Scientist: The target is a CENP-V/GFA domain-containing protein from Pseudomonadota: MHKIQCQCGKLQGHIEDKGLSSRVICYCADCQAFARYLERADKVLDAHGGTEILQVAQPRIKFTQGAEHLAIMRLSEKGLFRWYSSCCNTPLGNTLSNPKLSFIGLIHSSLDASRIEQDFGNKIAKVNVASATGTPKPEQTGLMGTILRFIGMIISARISGRYKRSPLFTQAGEPVAPVTVLSREQRKTLKYGDGRGQAAQK

The starting antibody Fv, with heavy chain (HC) and light chain (LC) each numbered sequentially, is: VH: EVQLVESGGGLVQPGGSLRLSCAASGYSIYGHHIHWVRQAPGKGLEWVGYNYLKLGDTNYNEKFKGRFTISSDKSKNTAYLQMNSLRAEDTAVYYCSRGENRWILFYWGQGTLVTVSS VL: DIQMTQSPSSLSASVGDRVTITCRASQAISNYLAWYQQKPGKAPKLLIYSADRLVTGVPSRFSGSGSGTDFTLTISSLQPEDFATYYCQEATSPTITFGQGTKVEIK

In silico complex, binder last:
């Protein structure tokens, strides 16, 4: 129903209509570093370093072509799985490593901007605002509703067994692509930039 | 469309050197892993190594370390394989390939033949 | 270092036959295995990634299976264009290892 597409068009899919969803802007340092890793900060991050995310349960996602281009990185061994299309380095979304916690935070760069409000509403929470860049910093809003819907979608997918239909993990619970974990030095470069000019803090 | 074109192959004597080029078009090599793979006549595929310019990450098959050097030039959108101290067993078709999710070799060049005469 | 052993090294088959090729890793590699097809004078072509997932546009007569150390490529009904050499490839480390190849020839 709602289209998913990488920038070059080789990876395509959609989000099925039914289920809980949350629209969120996350300002955390890790989301900012991921955009820099892919060299998409100028298209992904807003003026304050925020990433617009649509949270849905993973089983709502269907890839129709180009899934061979799915790639995964982590900023550290304990961080989120960060999914992107390797064909054009389009950020796709973030998940936990545990397939039973079956949500994905889909990044707006792969979504249809002309239909997002029609399909998912116009309320957008703002979270992790302490790490935002620039002044004045955004104010945190909508956190409680976001948490409740997040819990609801994880519980619903787990109890129903639908988490097993995720396109991102095998039946054995392994991610469908190998995970690249950055070294400490590579991670430091991304958080401080190439010139070491700034850092987002947690 | 993504295209990779190898060049620089030819005949070289044992002990000689040769530099292969892999010209990329349709994308920037800066943010992708570029692999070199060779295939001796009638033999299987053998991975040589990769370079990832963005993070300065280069890795080699240990067999070639010290003799072969992989590099890239962002401004020319071109990867290079420098081969030194060549031996007869280095005779092969050399391919460059772009790794999807780092290690899946989806886009390949046509290959360039290197012949080391003995 | 991981070694990949393919079996058989070659086989002869007729159009319409079911063909099975195996690949064994010297240590567990989870599901991170790819299969390639190579025709004479051409670069390899990726068929299957993550052990059992088809690349977009690859015919459904190709299938992959296995995890851990033992993997299989199956062609359910061999076609004239399928006579080629097939390679498996692991990618669980910063290095890449190919199997030695399996040549599928016309009987």
């Amino acid at each position: 129903m709602h289209k998913i597409q990488c920038q070059c068009g080789k990876l395509q899919g959609h989000i099925e209509d039914k289920g809980l969803s949350s629209r969120v802007i996350c300002y955390c340092a890790d989301c900012q570093a991921f955009a820099r890793y892919l060299e998409r900060a100028d298209k992904v991050l807003d003026a304050h370093g925020g990433t617009e995310i649509l949270q849905v349960a993973q089983p709502r996602i269907k890839f129709t072509q180009g899934a061979e281009h799915l790639a995964i990185m982590r900023l550290s061994e304990k961080g989120l799985f960060r999914w992107y299309s390797s064909c054009c380095n389009t950020p796709l979304g973030n998940t936990l490593s545990n397939p039973k916690l079956s949500f994905i935070g889909l990044i707006h760069s792969s979504l249809d901007a002309s239909r997002i409000e029609q399909d998912f509403g116009n309320k957008i929470a703002k979270v992790n605002v302490a790490s935002a860049t620039g002044t004045p910093k955004p104010e945190q809003t909508g956190l409680m509703g976001t948490i409740l819907r997040f819990i609801g979608m994880i519980i619903s997918a787990r109890i129903s067994g639908r988490y097993k239909r995720s396109p991102l993990f095998t039946q054995a619970g392994e991610p469908v692509a190998p995970v690249t974990v950055l070294s400490r030095e590579q991670r430091k470069t991304l958080k401080y930039g190439d010139g070491r000019g700034q850092a987002a803090q947690k | 469309e993504v295209q990779l074109v190898e060049s620089g192959g030819g005949l070289v004597q044992p002990g000689g050197s040769l530099r292969l080029s892999c010209a990329a078009s349709g994308y920037s090599i800066y943010g992708h892993h570029i692999h070199w793979v060779r295939q001796a006549p009638g033999k299987g595929l053998e991975w040589v190594g990769y370079n990832y310019l963005k993070l300065g990450d280069t890795n080699y098959n240990e067999k070639f370390k010290g003799r072969f050097t992989i590099s890239s030039d962002k401004s020319k959108n071109t990867a290079y394989l420098q081969m030194n101290s060549l031996r007869a067993e280095d005779t092969a078709v050399y391919y460059c390939s772009r790794g999807e999710n780092r290690w899946i070799l989806f886009y390949w060049g046509q290959g360039t033949l290197v012949t080391v005469s003995s | 270092d991981i070694q990949m052993t393919q079996s058989p090294s070659s086989l002869s088959a007729s159009v319409g036959d079911r063909v099975t090729i195996t690949c064994r890793a010297s240590q567990a590699i989870s599901n991170y295995l790819a299969w390639y097809q190579q025709k004479p004078g051409k670069a390899p072509k990726l068929l299957i990634y993550s052990a059992d997932r088809l690349v977009t546009g690859v015919p459904s007569r190709f299938s992959g299976s296995g995890s851990g150390t033992d993997f299989t490529l199956t062609i359910s009904s061999l076609q004239p264009e399928d006579f080629a050499t097939y390679y498996c490839q692991e990618a669980t480390s910063p290095t890449i290892t190919f199997g030695q190849g399996t040549k599928v020839e016309i009987k």

Colleague: All the structures and binding outcomes here are computed predictions, not measurements.

Scientist: The first round is HC Lys54 to Tyr, in CDR-H2. The lysine lies against target Tyr37 and Glu39 and hydrogen-bonds to the Tyr37 backbone. What happens?

Colleague: It ranks far worse than the starting design, which remains the incumbent. No reliable bound structure emerges. A flexible, positive side chain probably suits the acidic Glu39 better than a bulky ring does.

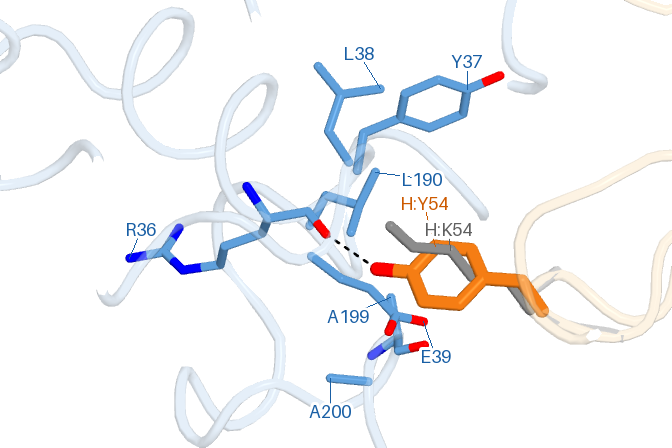
HC Lys54 to Tyr near target Tyr37 and Glu39, with the old side chain gray, the new orange and target residues blue. These views use one predicted model apiece and draw its polar contacts as dashes; the text follows the consensus of the predictions, so the two can differ.

Scientist: And LC Tyr49 to Asp? This framework tyrosine rests on target Ala67 and Glu68 and hydrogen-bonds to both backbones.

Colleague: The predicted effect is strongly negative, and the antibody's placement becomes uncertain. Aspartate gives up the ring's broad surface and may be repelled by Glu68.

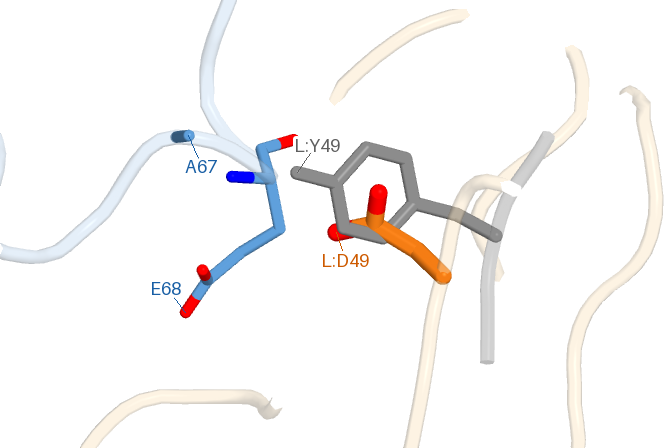
LC Tyr49 to Asp, with target Ala67 and Glu68.

Scientist: In CDR-H3, HC Phe106 sits against target Glu68 and His69. What about Phe106 to Tyr?

Colleague: That scores above the incumbent and replaces it. The ring keeps both contacts, and HC Leu55 now reaches target Leu182. A hydroxyl may suit these polar neighbors, though it shows no new hydrogen bond in this complex.

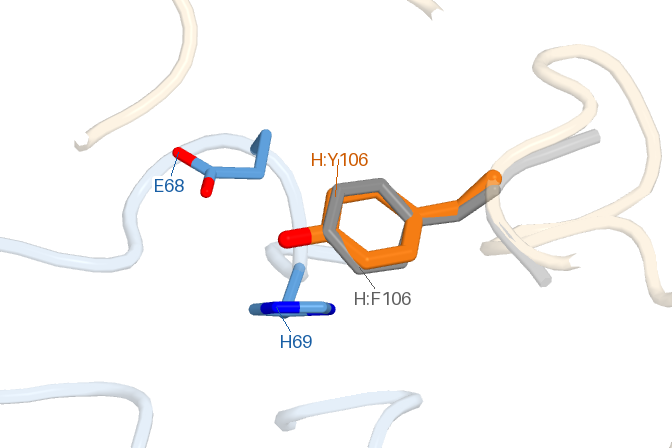
HC Phe106 to Tyr, with target Glu68 and His69.

Scientist: Next is LC Ser30 to Gly, in CDR-L1, where the serine only grazes target Glu174.

Colleague: It ranks about level, so the serine stays. Glycine is just as peripheral, and HC His32 loses its hydrogen bond to the target's Ser86 backbone at no apparent cost.

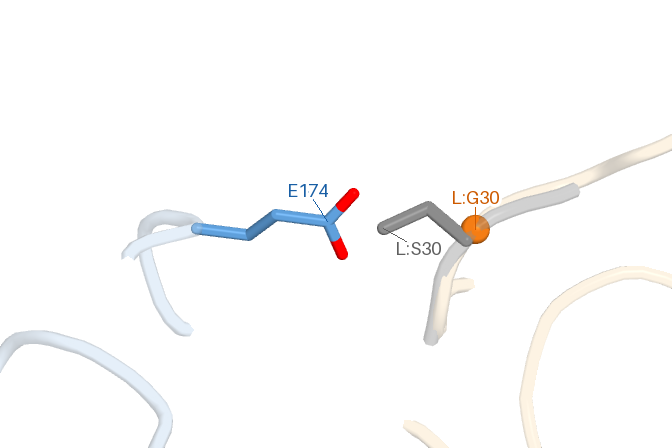
LC Ser30 to Gly, with target Glu174.

Scientist: HC Glu100, in CDR-H3, presses against target His69 and Ser86 and hydrogen-bonds to both, as well as to the Cys87 backbone. How does Glu100 to Val fare?

Colleague: It is predicted to weaken binding greatly. Valine still touches His69 and bonds to Ser86 through its own backbone, but its side chain cannot hydrogen-bond. HC His32 also loses its bond to Ser86, and HC Asn101 comes away from target Leu70 and Ala71. This site seems to need a polar group.

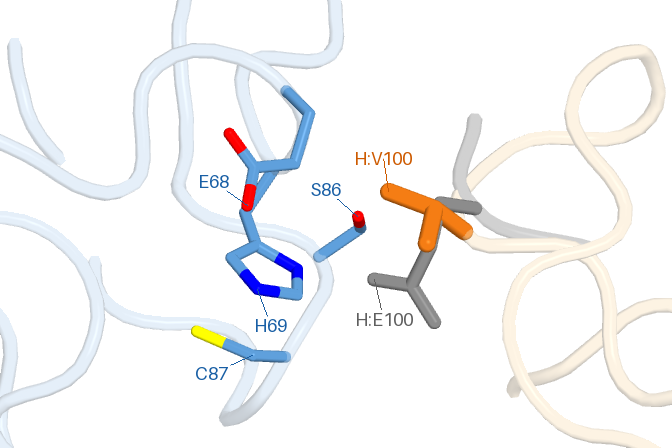
HC Glu100 to Val, with target His69, Ser86 and Cys87.

Scientist: What about its neighbor, HC Asn101 to Val? The asparagine hydrogen-bonds to the target's Leu70 backbone and leans on Ala71.

Colleague: The design falls far below the incumbent in rank, with no dependable binding pose. Valine branches close to the backbone, so it may crowd this spot or restrict the loop's shape.

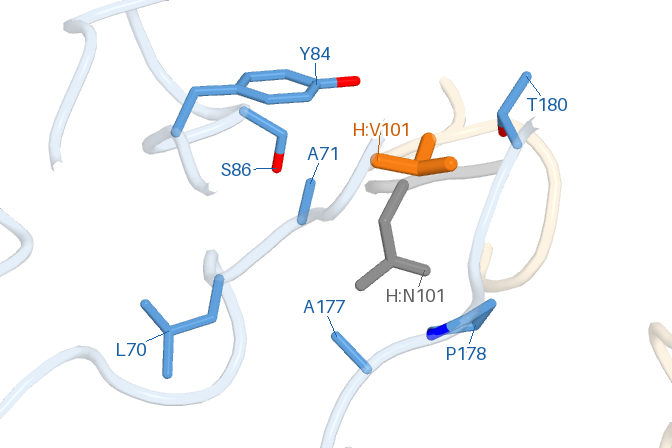
HC Asn101 to Val, with target Leu70, Ala71 and Ser86.

Scientist: This round combines LC Tyr32 to Asn, Tyr49 to Leu and Ser50 to Phe. Tyr32 covers target Ala177 and Pro178 and bonds to the Pro175 backbone, Tyr49 holds Ala67 and Glu68, and Ser50 bonds to the Val176 backbone.

Colleague: Together they rank much lower, and the complex cannot be modelled with confidence. Three hydroxyls and both tyrosine rings disappear at once, which may undo the light chain's grip, but no single mutation can be blamed.

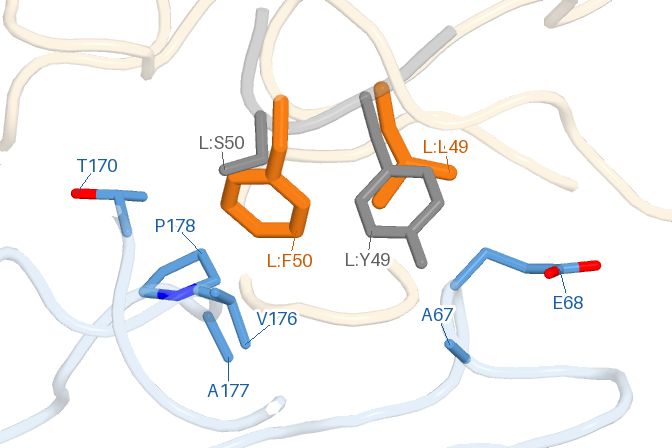
LC Ser50 to Phe and Tyr49 to Leu, with target Ala67, Glu68 and Val176.

Scientist: Back at HC Asn101, which contacts target Leu70 and Ala71, what does Asn101 to Gly do?

Colleague: The predicted effect is positive, and this becomes the incumbent. Glycine only brushes target Ala71 and Ser86, but HC Trp103 gains contact with target Ala177, and the HC Gly31 backbone bonds to target Asn89. Taken with the valine result, this suggests that room or backbone freedom matters more here than asparagine's hydrogen bond.

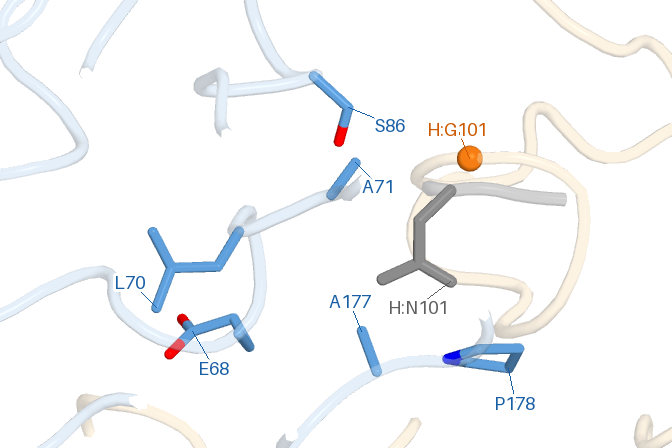
HC Asn101 to Gly, with target Leu70, Ala71 and Ser86.

Scientist: HC Tyr52, in CDR-H2, makes only glancing contact with target Tyr37. And Tyr52 to His?

Colleague: It scores far below the incumbent. Histidine has no stable target contact. HC Arg98 gains a bond to the target's Ser86 backbone, while HC His32 loses its bond there and HC Lys54 loses its bond to Tyr37. The effect may be indirect, and these shifts don't clearly explain its size.

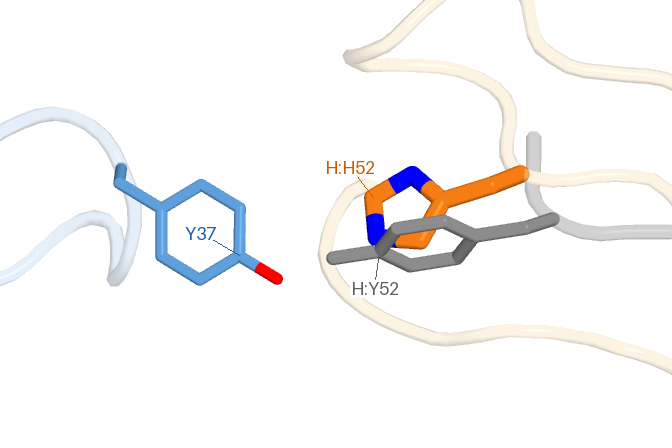
HC Tyr52 to His, with target Tyr37.

Scientist: Now HC Trp103 to Gly, where the CDR-H3 tryptophan lies over target Ala177 and Pro178.

Colleague: That ranks far worse, leaving no trustworthy pose. Aromatic rings stack well against proline, and glycine presumably leaves this nonpolar patch uncovered.

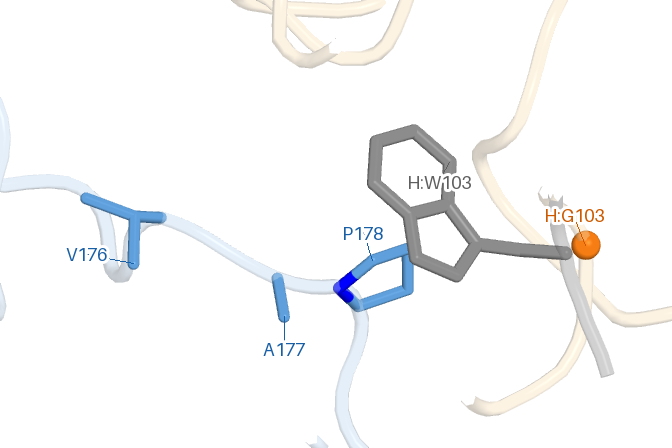
HC Trp103 to Gly, with target Ala177 and Pro178.

Scientist: LC Ala91, in CDR-L3, just reaches that same target Pro178. What comes of Ala91 to Leu?

Colleague: The ranking is essentially unchanged, so alanine stays. Leucine does nestle against Pro178, but HC Trp103, Glu100 and Gly31 lose contacts with target Ala177, Ser86 and Asn89, respectively. The gain and losses may cancel.

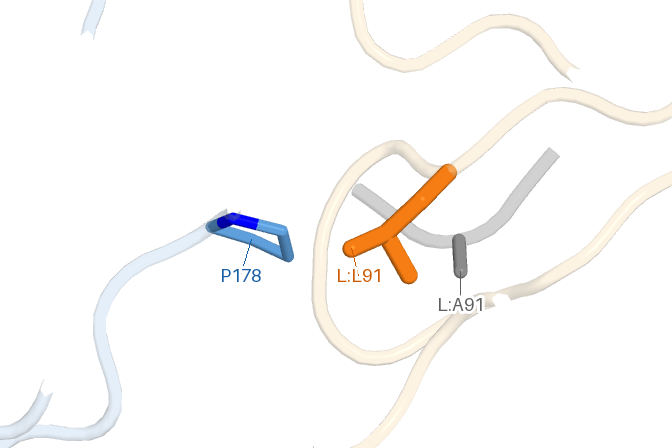
LC Ala91 to Leu, with target Pro178.

Scientist: What of HC Arg98 to Tyr? This CDR-H3 arginine hydrogen-bonds to the target's Cys87 backbone.

Colleague: Binding is predicted to weaken sharply. Tyrosine finds no lasting contact, HC Glu100 loses its packing on target His69 and its bond to Cys87, and HC His32 lets go of Ser86. HC Arg102 picks up target Glu68 and Leu70, suggesting that the loop shifts without arginine's long reach to the backbone carbonyl.

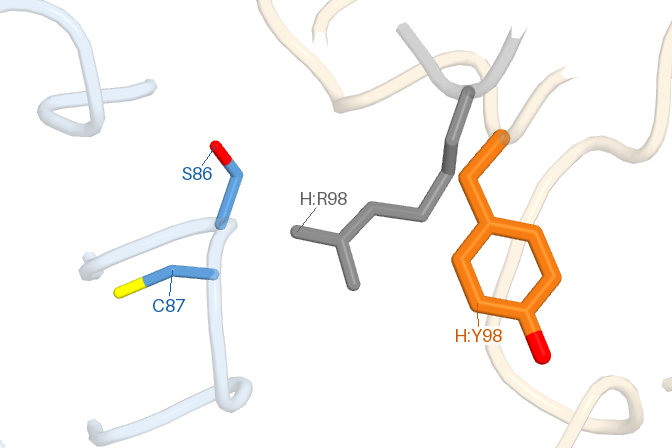
HC Arg98 to Tyr, with target Ser86 and Cys87.

Scientist: At the end of CDR-H3, HC Tyr107 skims target Lys10 and His69. How about Tyr107 to Gly?

Colleague: The predicted effect is about neutral, and the tyrosine is kept. Glycine has no consistent target contact, and HC Glu100 loses some hold on target Ser86 and Cys87, yet the ring appears dispensable.

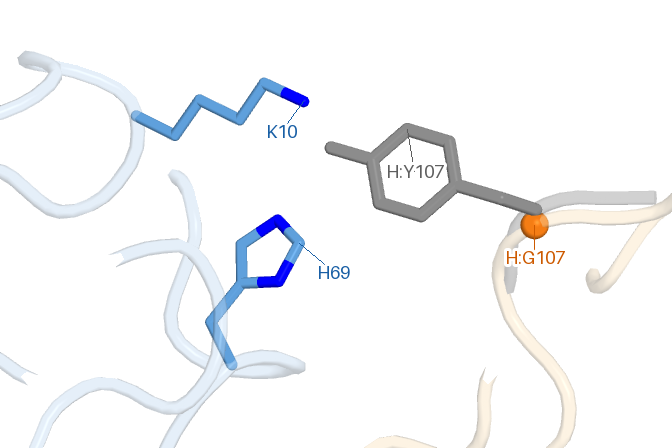
HC Tyr107 to Gly, with target Lys10 and His69.

Scientist: Then comes HC Arg98 to Pro, again replacing the residue that bonds to the target's Cys87 backbone.

Colleague: It ranks far lower. Proline makes no persistent contact, HC Glu100 again loses packing on target His69 and its Cys87 bond, and HC Arg102 settles on target Leu70 and Ala71. Two such different replacements behaving alike suggests that the missing arginine is the cause.

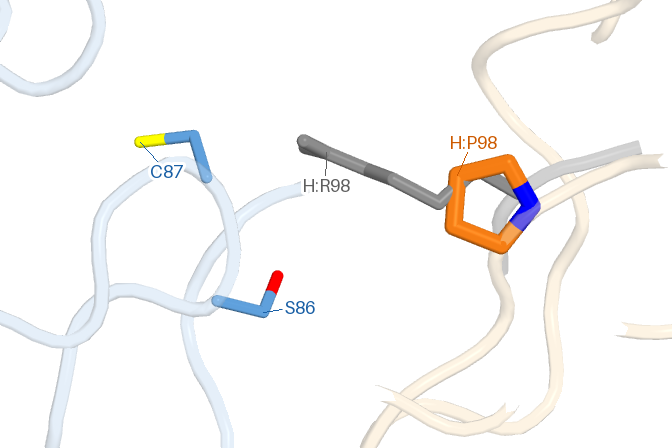
HC Arg98 to Pro, with target Ser86 and Cys87.

Scientist: And LC Tyr32 to Ile, on its own? The tyrosine bonds to the target's Pro175 backbone and covers Ala177 and Pro178.

Colleague: That scores below the incumbent. Isoleucine fails to hold the target, and although HC Ile104 now meets Pro178, HC Trp103 loses Ala177 and HC Gly31 loses target Asn89. Being hydrophobic seems insufficient without tyrosine's reach and hydroxyl.

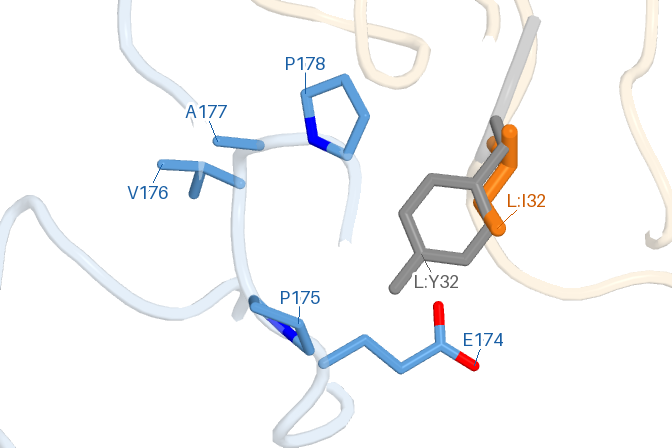
LC Tyr32 to Ile, with target Pro175, Ala177 and Pro178.

Scientist: Next are HC Tyr52 to His, HC Glu100 to Asn and LC Ser30 to Gly, together. Tyr52 and Ser30 lightly touch target Tyr37 and Glu174, respectively, while Glu100 bonds to target His69, Ser86 and Cys87.

Colleague: The trio ranks higher, and all three are carried forward. Asn100 hydrogen-bonds to the target's Glu68 and Leu70 backbones and sits against Ala71 and Ser86. His52 and Gly30 have no regular target contact, and HC His32 and Lys54 lose their bonds to the target backbone. Unlike valine, asparagine keeps position 100 polar, making it a plausible contributor. It is never tried alone, though, so the credit belongs to the combination, even with His52 ranking far worse by itself.

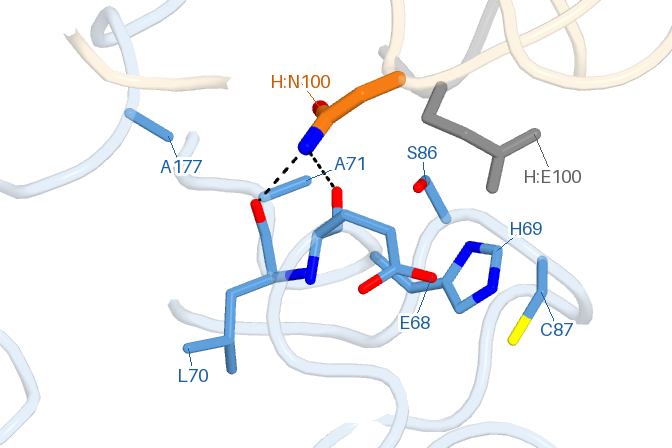
HC Glu100 to Asn, with target Glu68, Leu70, Ala71 and Ser86.

Scientist: What about LC Ser50 to Asp, in CDR-L2? The serine hydrogen-bonds to the target's Val176 backbone.

Colleague: The predicted effect is heavily negative, with no convincing bound arrangement. Serine probably donates its hydrogen bond to a backbone carbonyl, which a larger, negatively charged aspartate cannot do.

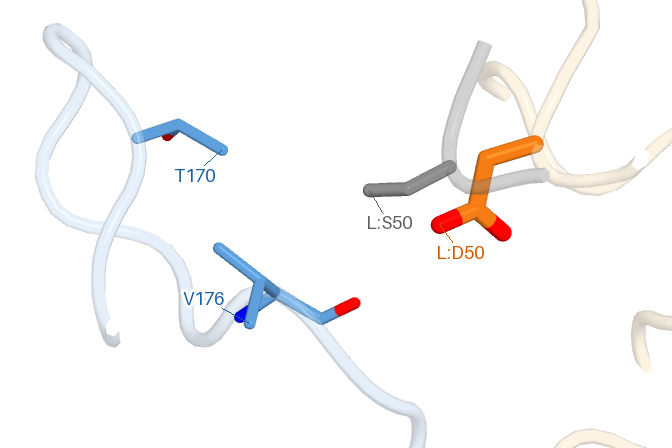
LC Ser50 to Asp, with target Thr170 and Val176.

Scientist: Which design comes out best overall?

Colleague: The one carrying HC Tyr52 to His, Glu100 to Asn, Asn101 to Gly and Phe106 to Tyr, plus LC Ser30 to Gly. It ranks far better than the start, with a confidently predicted interface. HC Tyr106 now hydrogen-bonds to target His69, Ser86 and the Cys87 backbone, the former partners of Glu100, and HC Lys54 forms a salt bridge with target Glu39.

Its sequence is: VH: EVQLVESGGGLVQPGGSLRLSCAASGYSIYGHHIHWVRQAPGKGLEWVGYNHLKLGDTNYNEKFKGRFTISSDKSKNTAYLQMNSLRAEDTAVYYCSRGNGRWILYYWGQGTLVTVSS VL: DIQMTQSPSSLSASVGDRVTITCRASQAIGNYLAWYQQKPGKAPKLLIYSADRLVTGVPSRFSGSGSGTDFTLTISSLQPEDFATYYCQEATSPTITFGQGTKVEIK

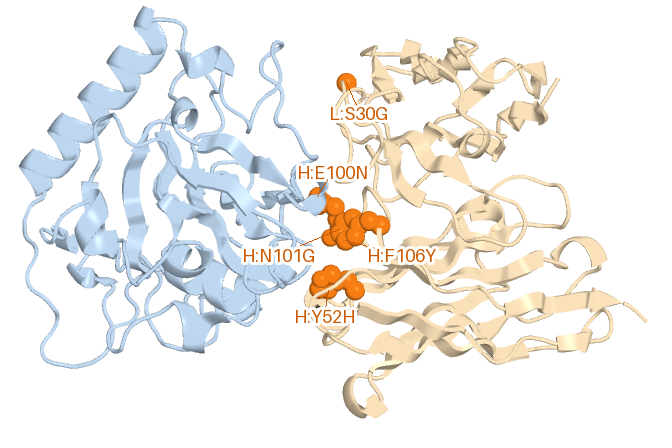
The final complex, with the target pale blue, the binder pale orange and side chains that differ from the start as orange spheres.

Scientist: So what does this target want from a binder?

Colleague: The predictions favor aromatic rings over its nonpolar patches: HC Trp103 and LC Tyr32 on target Ala177 and Pro178, and LC Tyr49 on target Ala67 and Glu68. They also favor hydrogen-bond donors for its exposed backbone, with HC Arg98 at Cys87 and a small, neutral LC Ser50 at Val176. Around target His69 and Ser86, CDR-H3 does best with a polar residue at 100, glycine at 101 and tyrosine at 106, while HC Lys54 supplies a positive charge beside target Glu39.

They disfavor aspartate at LC 49 or 50, valine at HC 100 or 101, replacing HC Arg98 or Lys54, and stripping the rings from the nonpolar patches. LC 30, LC 91 and HC 107 tolerate the mutations tried, whereas histidine at HC 52 is favored only in combination.